Substitutions in a minibinder directed at a Streptomyces acetyltransferase

The target was a GNAT family N-acetyltransferase from Streptomyces.

Target sequence: MSFEPRTREQVAEVVSRSIASATATPRAEYQLAVVERKTGELIGSGRLATDPHQQRGATMGFVLHPDAWGVGYGLETVRLLLGLGFEELGLHRIWGARSPLNEASARTMAAAGMVEEGTVREHIFKAGRWRDSVVHAMLDSEWAAAPPQRA

Starting binder sequence: MLSPFEQQVLIMFIKRDLKKLLKDLPKEESEEIQDEIASKVIGEYVNDPLNEFPKSVNIKNYELRLKEQGDDKVTYYLYKGDKYLGEIVFSNF

The predicted pose of the binder on its target:
Amino acid sequence: MSFEPRTREQVAEVVSRSIASATATPRAEYQLAVVERKTGELIGSGRLATDPHQQRGATMGFVLHPDAWGVGYGLETVRLLLGLGFEELGLHRIWGARSPLNEASARTMAAAGMVEEGTVREHIFKAGRWRDSVVHAMLDSEWAAAPPQRA
Amino acid sequence: MLSPFEQQVLIMFIKRDLKKLLKDLPKEESEEIQDEIASKVIGEYVNDPLNEFPKSVNIKNYELRLKEQGDDKVTYYLYKGDKYLGEIVFSNF
Repeated sequence: MSFEPRTREQVAEVVSRSIASATATPRAEYQLAVVERKTGELIGSGRLATDPHQQRGATMGFVLHPDAWGVGYGLETVRLLLGLGFEELGLHRIWGARSPLNEASARTMAAAGMVEEGTVREHIFKAGRWRDSVVHAMLDSEWAAAPPQRA
Repeated sequence: MLSPFEQQVLIMFIKRDLKKLLKDLPKEESEEIQDEIASKVIGEYVNDPLNEFPKSVNIKNYELRLKEQGDDKVTYYLYKGDKYLGEIVFSNF
């Protein structure tokens, strides 16, 4: 599968209205809508959220509708979130967490250059139970060493 | 803990599958049923203290019955009266 250059219209997002405006709050949160260009349909979203207790650090997350799995949109989304964080926001470390059962997310984050770091026990309360999360992360030096993904 | 934006994403995921299963209805009627079902599912989920999706949602003569809530996806069966129409499958945050 080849990865052709894409225009900015491939992922619709309104970054200029981010919640992280220059008000009194130190936290920044960016949300991306993932829209399939051919259909105009929303197929997913991404999130990048900084934490004032983690200097130059942020969490990321993404979801895609199951109909959109297996065609590379996950990797595109992760790369856009990492690019936003490292290139636009000057972050040092970006991390995300997944269900231990989510092998597709693991492969997507690895393909983007993120490194699996370990398990956070009983991290999320969901469906009446505590669930573990597996952490993947990337550093600004690792991003800087990677080839550019888009023009 | 879903933000308003994230709630809208899930609503749109549910409507995506509903649109396919309700394709034989007039567009306006189909969209109204999609909106009502999706809003009720997500509204009940976000207010649930155990973060569980509702077991059943009923709008007019349509029923969505929970088949399974997994770590990454949720599956419902859609019925119109006694007639099975298909599955709704969507990702969750």

All structures and binding changes described here were predicted by computation, and none was observed experimentally.

The first round tested V89I in the binder's fourth strand, where valine lay against target P66 and made a backbone hydrogen bond to H65. The predicted consequence was preserved binding. Isoleucine kept both interactions, and binder K73 came to rest on P66, but the extra carbon appeared to add little. The starting sequence remained the working design.

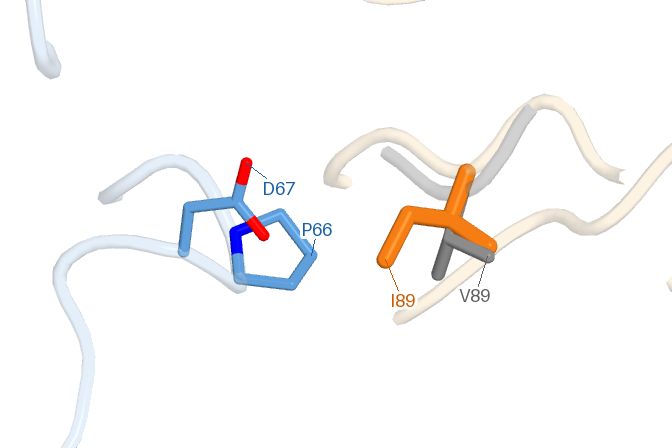
V89I beside target P66 and D67, with the old side chain in gray, the new one in orange and the target's residues in blue. Dashes in these pictures mark polar contacts in a single prediction; some don't hold up in repeat predictions, and the text doesn't count them.

Round two introduced E52R at a binder loop position that rested on target A127. Versus the working design, the variant was predicted to be an equally good binder. Arginine rested on the same alanine, suggesting that this contact was indifferent to charge. The substitution was not kept.

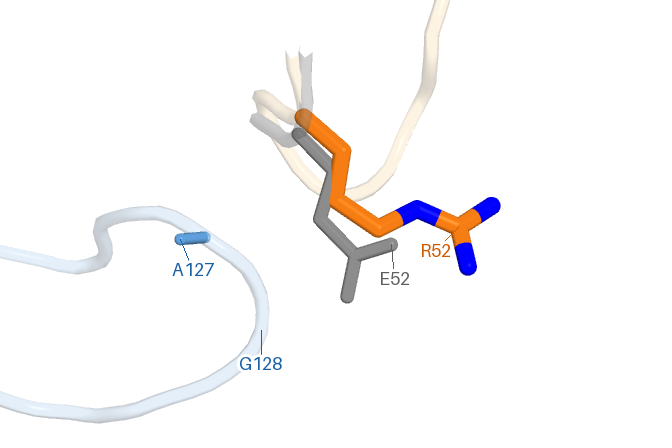
E52R with target A127 and G128.

In round three, D71R replaced a binder loop aspartate that hydrogen-bonded to target S99, packed against S99 and R131, and bonded through its backbone to K126. The change seemed to do little to predicted binding. Arginine lost the hydrogen bonds but lay along target S99, L101 and N102, while binder F13 shifted from G44, V63 and L64 toward L42. The long side chain may have made up in packing what it gave away in polar contacts. Aspartate was retained.

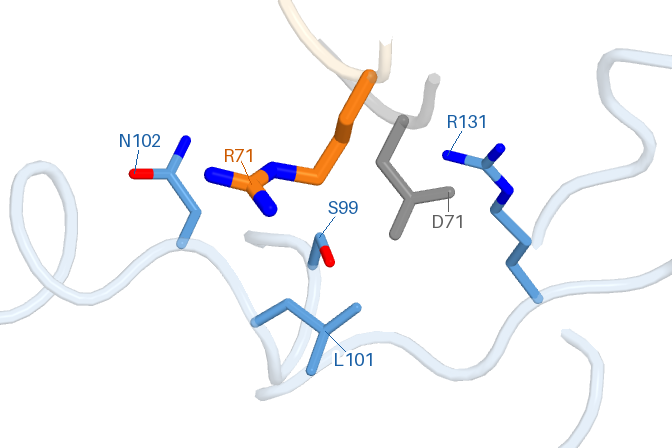
D71R with target S99, L101, N102 and R131.

Round four tested N51D in a binder loop, where asparagine hydrogen-bonded to the backbone of target F125 and paired backbone to backbone with A127. The sequence containing N51D was predicted to bind the target more tightly. Aspartate kept the backbone pairing, made a further hydrogen bond to the A127 backbone and packed against K126, although neighbouring binder L50 lost its own bond to A127. A carboxylate accepts hydrogen bonds well and may have suited the nearby lysine. N51D was carried into the working design.

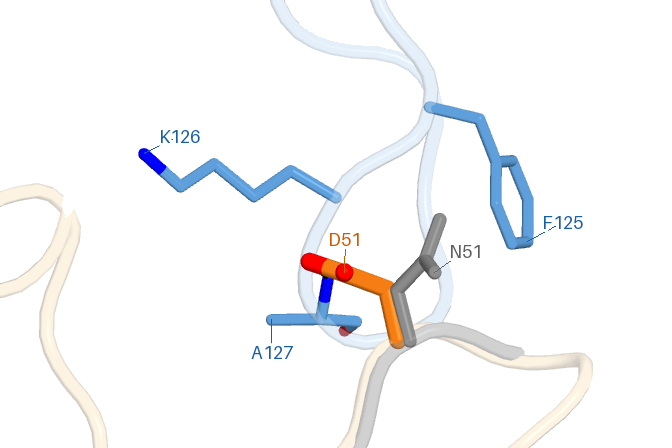
N51D with target F125, K126 and A127.

Round five made F90Y in the binder's fourth strand, at a phenylalanine that only grazed target H65 and P66. The variant's affinity was estimated to be far lower than that of the working design, and it was discarded. Tyrosine merely brushed P66, so the contacts did not explain the loss. The added hydroxyl may have disturbed the binder's own packing.

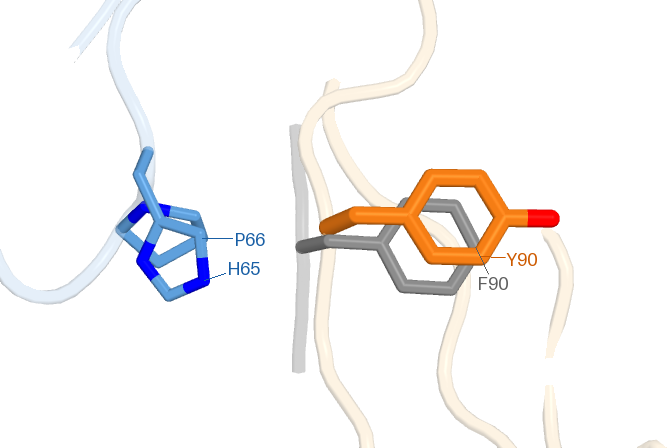
F90Y with target H65 and P66.

In round six, K73R altered a lysine in the binder's third strand that had only marginal contact with target W69. The computed consequence was essentially unchanged binding. Arginine came no more closely into contact with the tryptophan, so one long, positive side chain apparently served as well as the other. Lysine stayed in place.

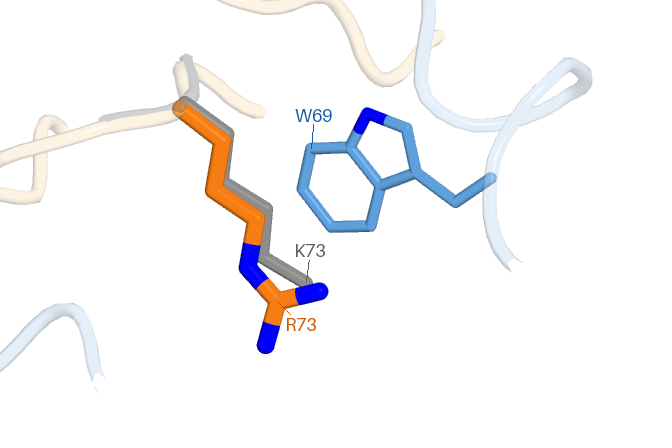
K73R with target W69.

Round seven tested D71G. In the working design, which now carried D51, binder D71 formed a salt bridge with target R129 as well as bonding to S99 and packing on S99 and R131. The glycine variant was predicted to be a much weaker binder and was rejected. Only a faint contact with R131 remained, and hydrogen bonds from binder D51 to the A127 backbone and from D72 to N102 disappeared. Removing the side chain probably both vacated the site and loosened the loop.

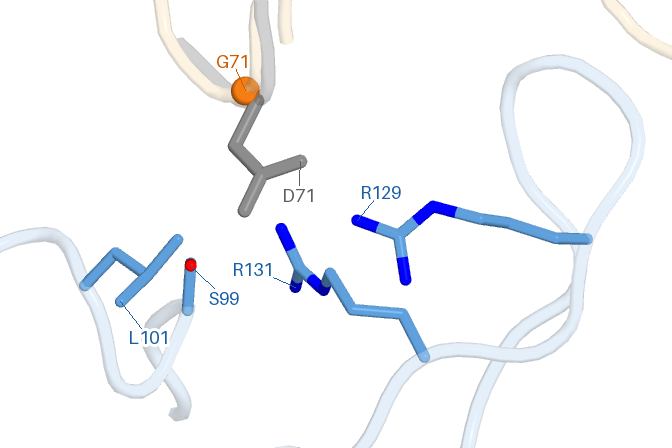
D71G with target S99, L101, R129 and R131.

Round eight introduced F93Q at the binder's C-terminus, where phenylalanine packed on target V63 and made a backbone hydrogen bond to K126. The change seemed to hurt predicted binding severely. Glutamine made neither interaction and only skimmed target R98, S99, N102 and K126. Among other rearrangements, binder F13 also lost V63. A polar amide was probably a poor replacement for an aromatic ring against this hydrophobic spot, and the substitution was dropped.

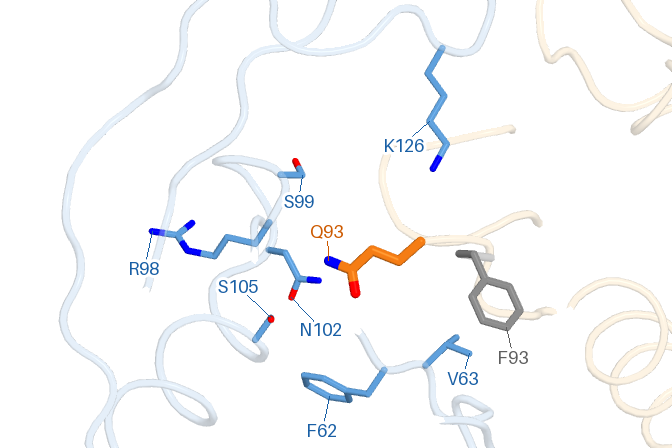
F93Q with target V63, R98, S99, N102 and K126 among the surrounding residues.

Round nine tried F93P at the same contact with target V63 and K126. The sequence containing proline was modelled as binding more loosely than the working design, though the loss was smaller than with glutamine. Proline kept the backbone bond to K126, which may have limited the damage, but it did not reach V63, and binder F13 again lost that valine. Both results suggested that the phenylalanine ring helped to organize the packing around V63, and F93 was retained.

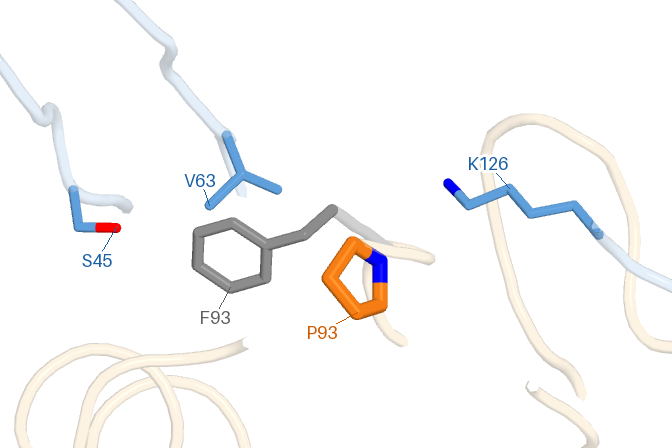
F93P with target S45, V63 and K126.

In round ten, F13K replaced a phenylalanine in the binder's first helix that lay across target I43, G44, V63, L64 and H65. The variant's estimated affinity fell far below that of the working design. The complex could not be modelled with confidence, so no new contacts could be assigned. Lysine would presumably have put a charge onto a largely nonpolar patch while removing the ring that covered it. It was not adopted.

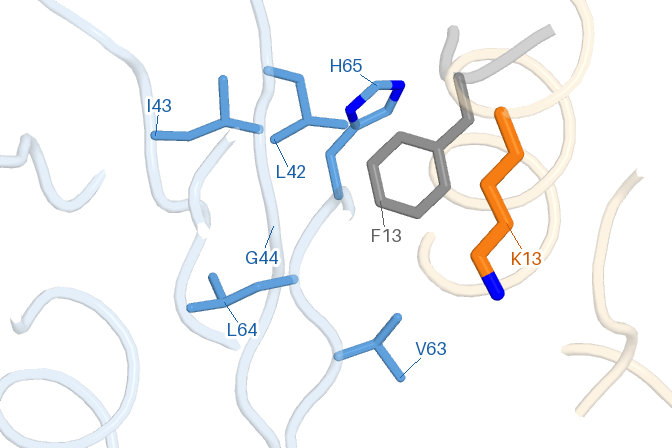
F13K with target L42, I43, G44, V63, L64 and H65.

Round eleven tested D51G, removing the binder aspartate that packed on target K126 and bonded to the backbone of A127. The predicted consequence was binding of about the same strength. Glycine scarcely met A127, but binder L50 recovered its backbone bond to that residue, perhaps in compensation. The earlier gain from N51D therefore could not be ascribed simply to the negative charge. The working design kept D51.

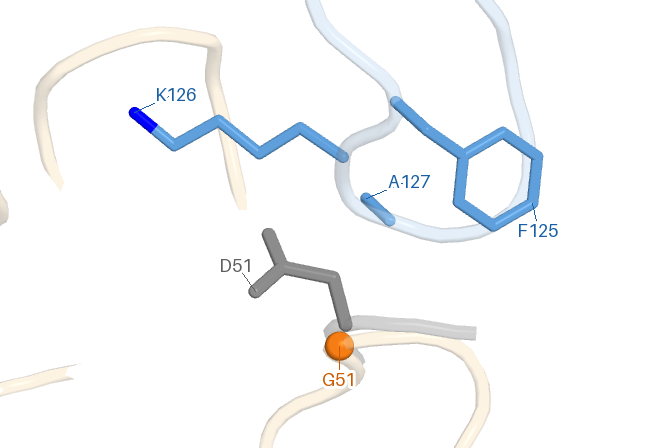
D51G with target F125, K126 and A127.

Round twelve made D71N, putting an amide in place of the binder carboxylate that engaged target S99, R129 and R131. Versus the working design, this variant was expected to be a much weaker binder, and it was set aside. Asparagine only brushed target S99, L101 and K126, and binder F5 and F13 lost some of their packing. Since asparagine is close to aspartate in size, the lost charge and salt bridge were the likely cause.

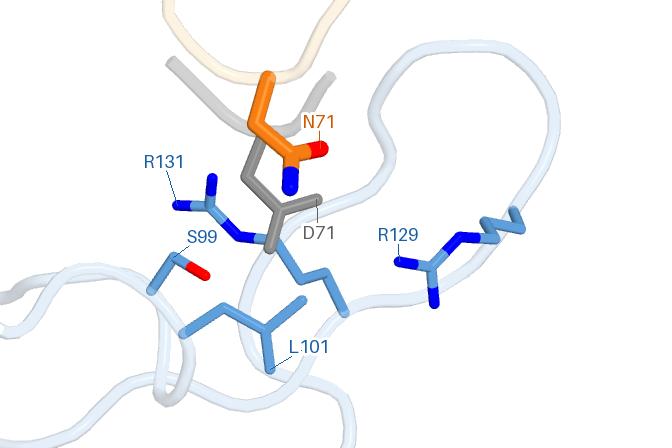
D71N with target S99, L101, R129 and R131.

In round thirteen, L50Q changed a binder loop leucine that packed on target F125 and paired backbone to backbone with G128. The change seemed to make no appreciable difference to predicted binding. Glutamine preserved both contacts, probably because its methylene groups could also lie against the ring and the backbone bond needed no particular side chain. Leucine was kept.

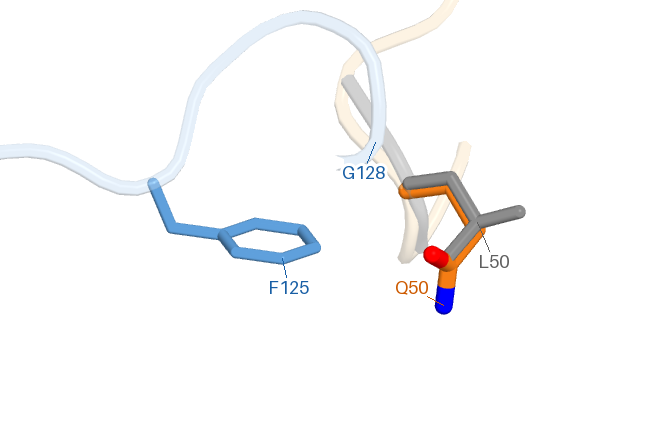
L50Q with target F125 and G128.

Round fourteen introduced R16Q in the binder's first helix, where arginine formed salt bridges with target E41 and D67 and packed on H65. The sequence containing R16Q was computed to bind about as tightly as the working design. Glutamine gave up the salt bridges, instead resting on E41 and hydrogen-bonding to the L42 backbone. Salt bridges exposed to water often contribute little, and the new bond may have offset their loss. Arginine remained.

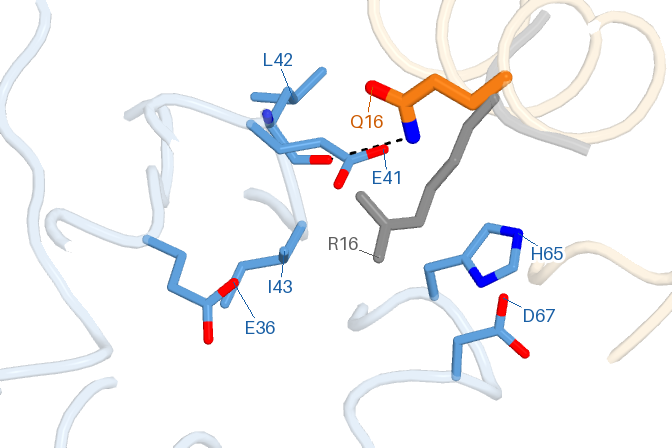
R16Q with target E36, E41, L42, H65 and D67 among the nearby residues.

Round fifteen tested D71S, again at the binder aspartate that contacted target S99, R129 and R131. Affinity was estimated to be far lower than that of the working design, and the variant was rejected. Serine made only glancing contact with target S99, K126 and R131, and binder D51 lost a bond to the A127 backbone. Glycine, asparagine and serine thus all lacked the salt bridge and offered little in its place. Arginine may have been tolerated because it reached other packing partners, although it was tested before N51D was adopted.

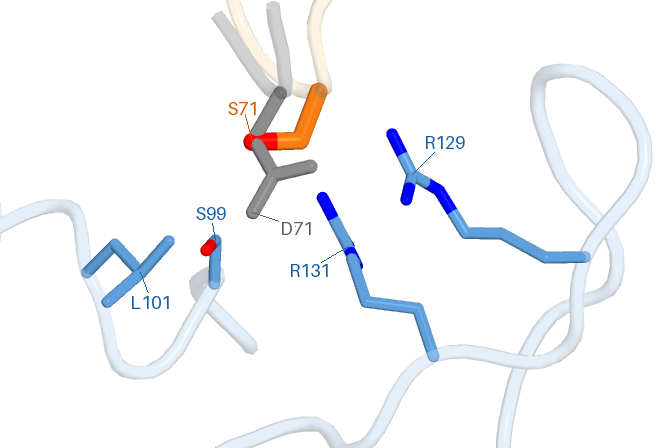
D71S with target S99, L101, R129 and R131.

In round sixteen, D17S replaced an aspartate in the binder's first helix that hydrogen-bonded to target H65 and lay close to target D67. The predicted consequence was strengthened binding. Serine kept the bond to H65, and binder F13 gained a backbone hydrogen bond to the same histidine. The neutral hydroxyl probably relieved repulsion between the two aspartates without sacrificing the useful contact. D17S joined N51D in the working design.

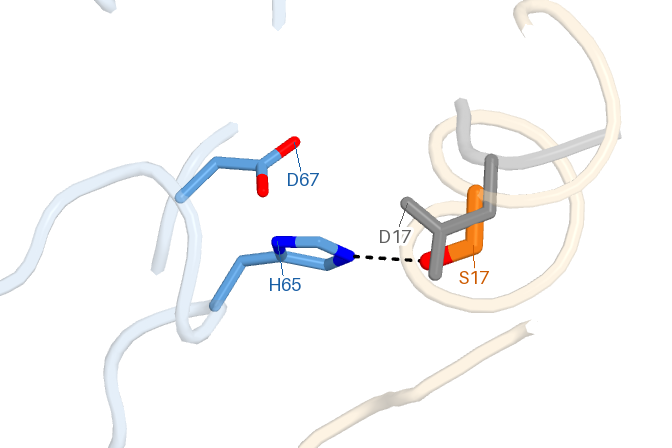
D17S with target H65 and D67.

Round seventeen tested K73L at the binder strand position where lysine had only grazed target W69. Versus the working design, the variant was predicted to be the stronger binder. Leucine packed on both P66 and W69 of the target. Its branched, nonpolar side chain probably suited these rings better than the charged lysine or arginine had, and the substitution was kept.

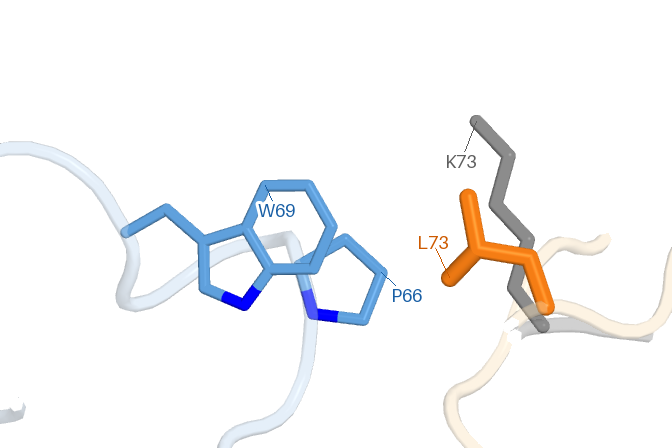
K73L with target P66 and W69.

The best design overall combined D17S, N51D and K73L. It was predicted to bind far better than the starting sequence, and its interface was modelled with confidence.

Final binder sequence: MLSPFEQQVLIMFIKRSLKKLLKDLPKEESEEIQDEIASKVIGEYVNDPLDEFPKSVNIKNYELRLKEQGDDLVTYYLYKGDKYLGEIVFSNF

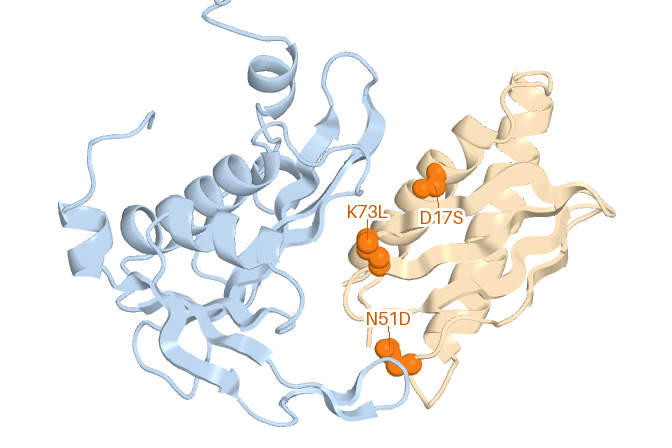
The whole final complex, with the target in pale blue, the binder in pale orange and the side chains that differ from the start as orange spheres.

Taken together, the predictions favored a binder that covered the target's nonpolar surface around I43, G44, V63 and L64 with the phenylalanines at binder positions 13 and 93, and that placed an aspartate at 71 to engage target S99 and R129. They also favored a small, neutral hydrogen-bonding residue at binder position 17, beside target H65 and D67, and a nonpolar one such as leucine at 73, against target P66 and W69. At binder position 51, facing the target's F125 to G128 segment, aspartate was preferred to asparagine, although glycine did about as well. Binder positions 16, 50, 52 and 89 tolerated the substitutions tried, while F5 and V9 packed on the target but went untested. The choices to avoid, on these predictions, were lysine at binder position 13, glutamine or proline at 93, small neutral residues at 71, tyrosine at 90, and a negative charge close to target D67.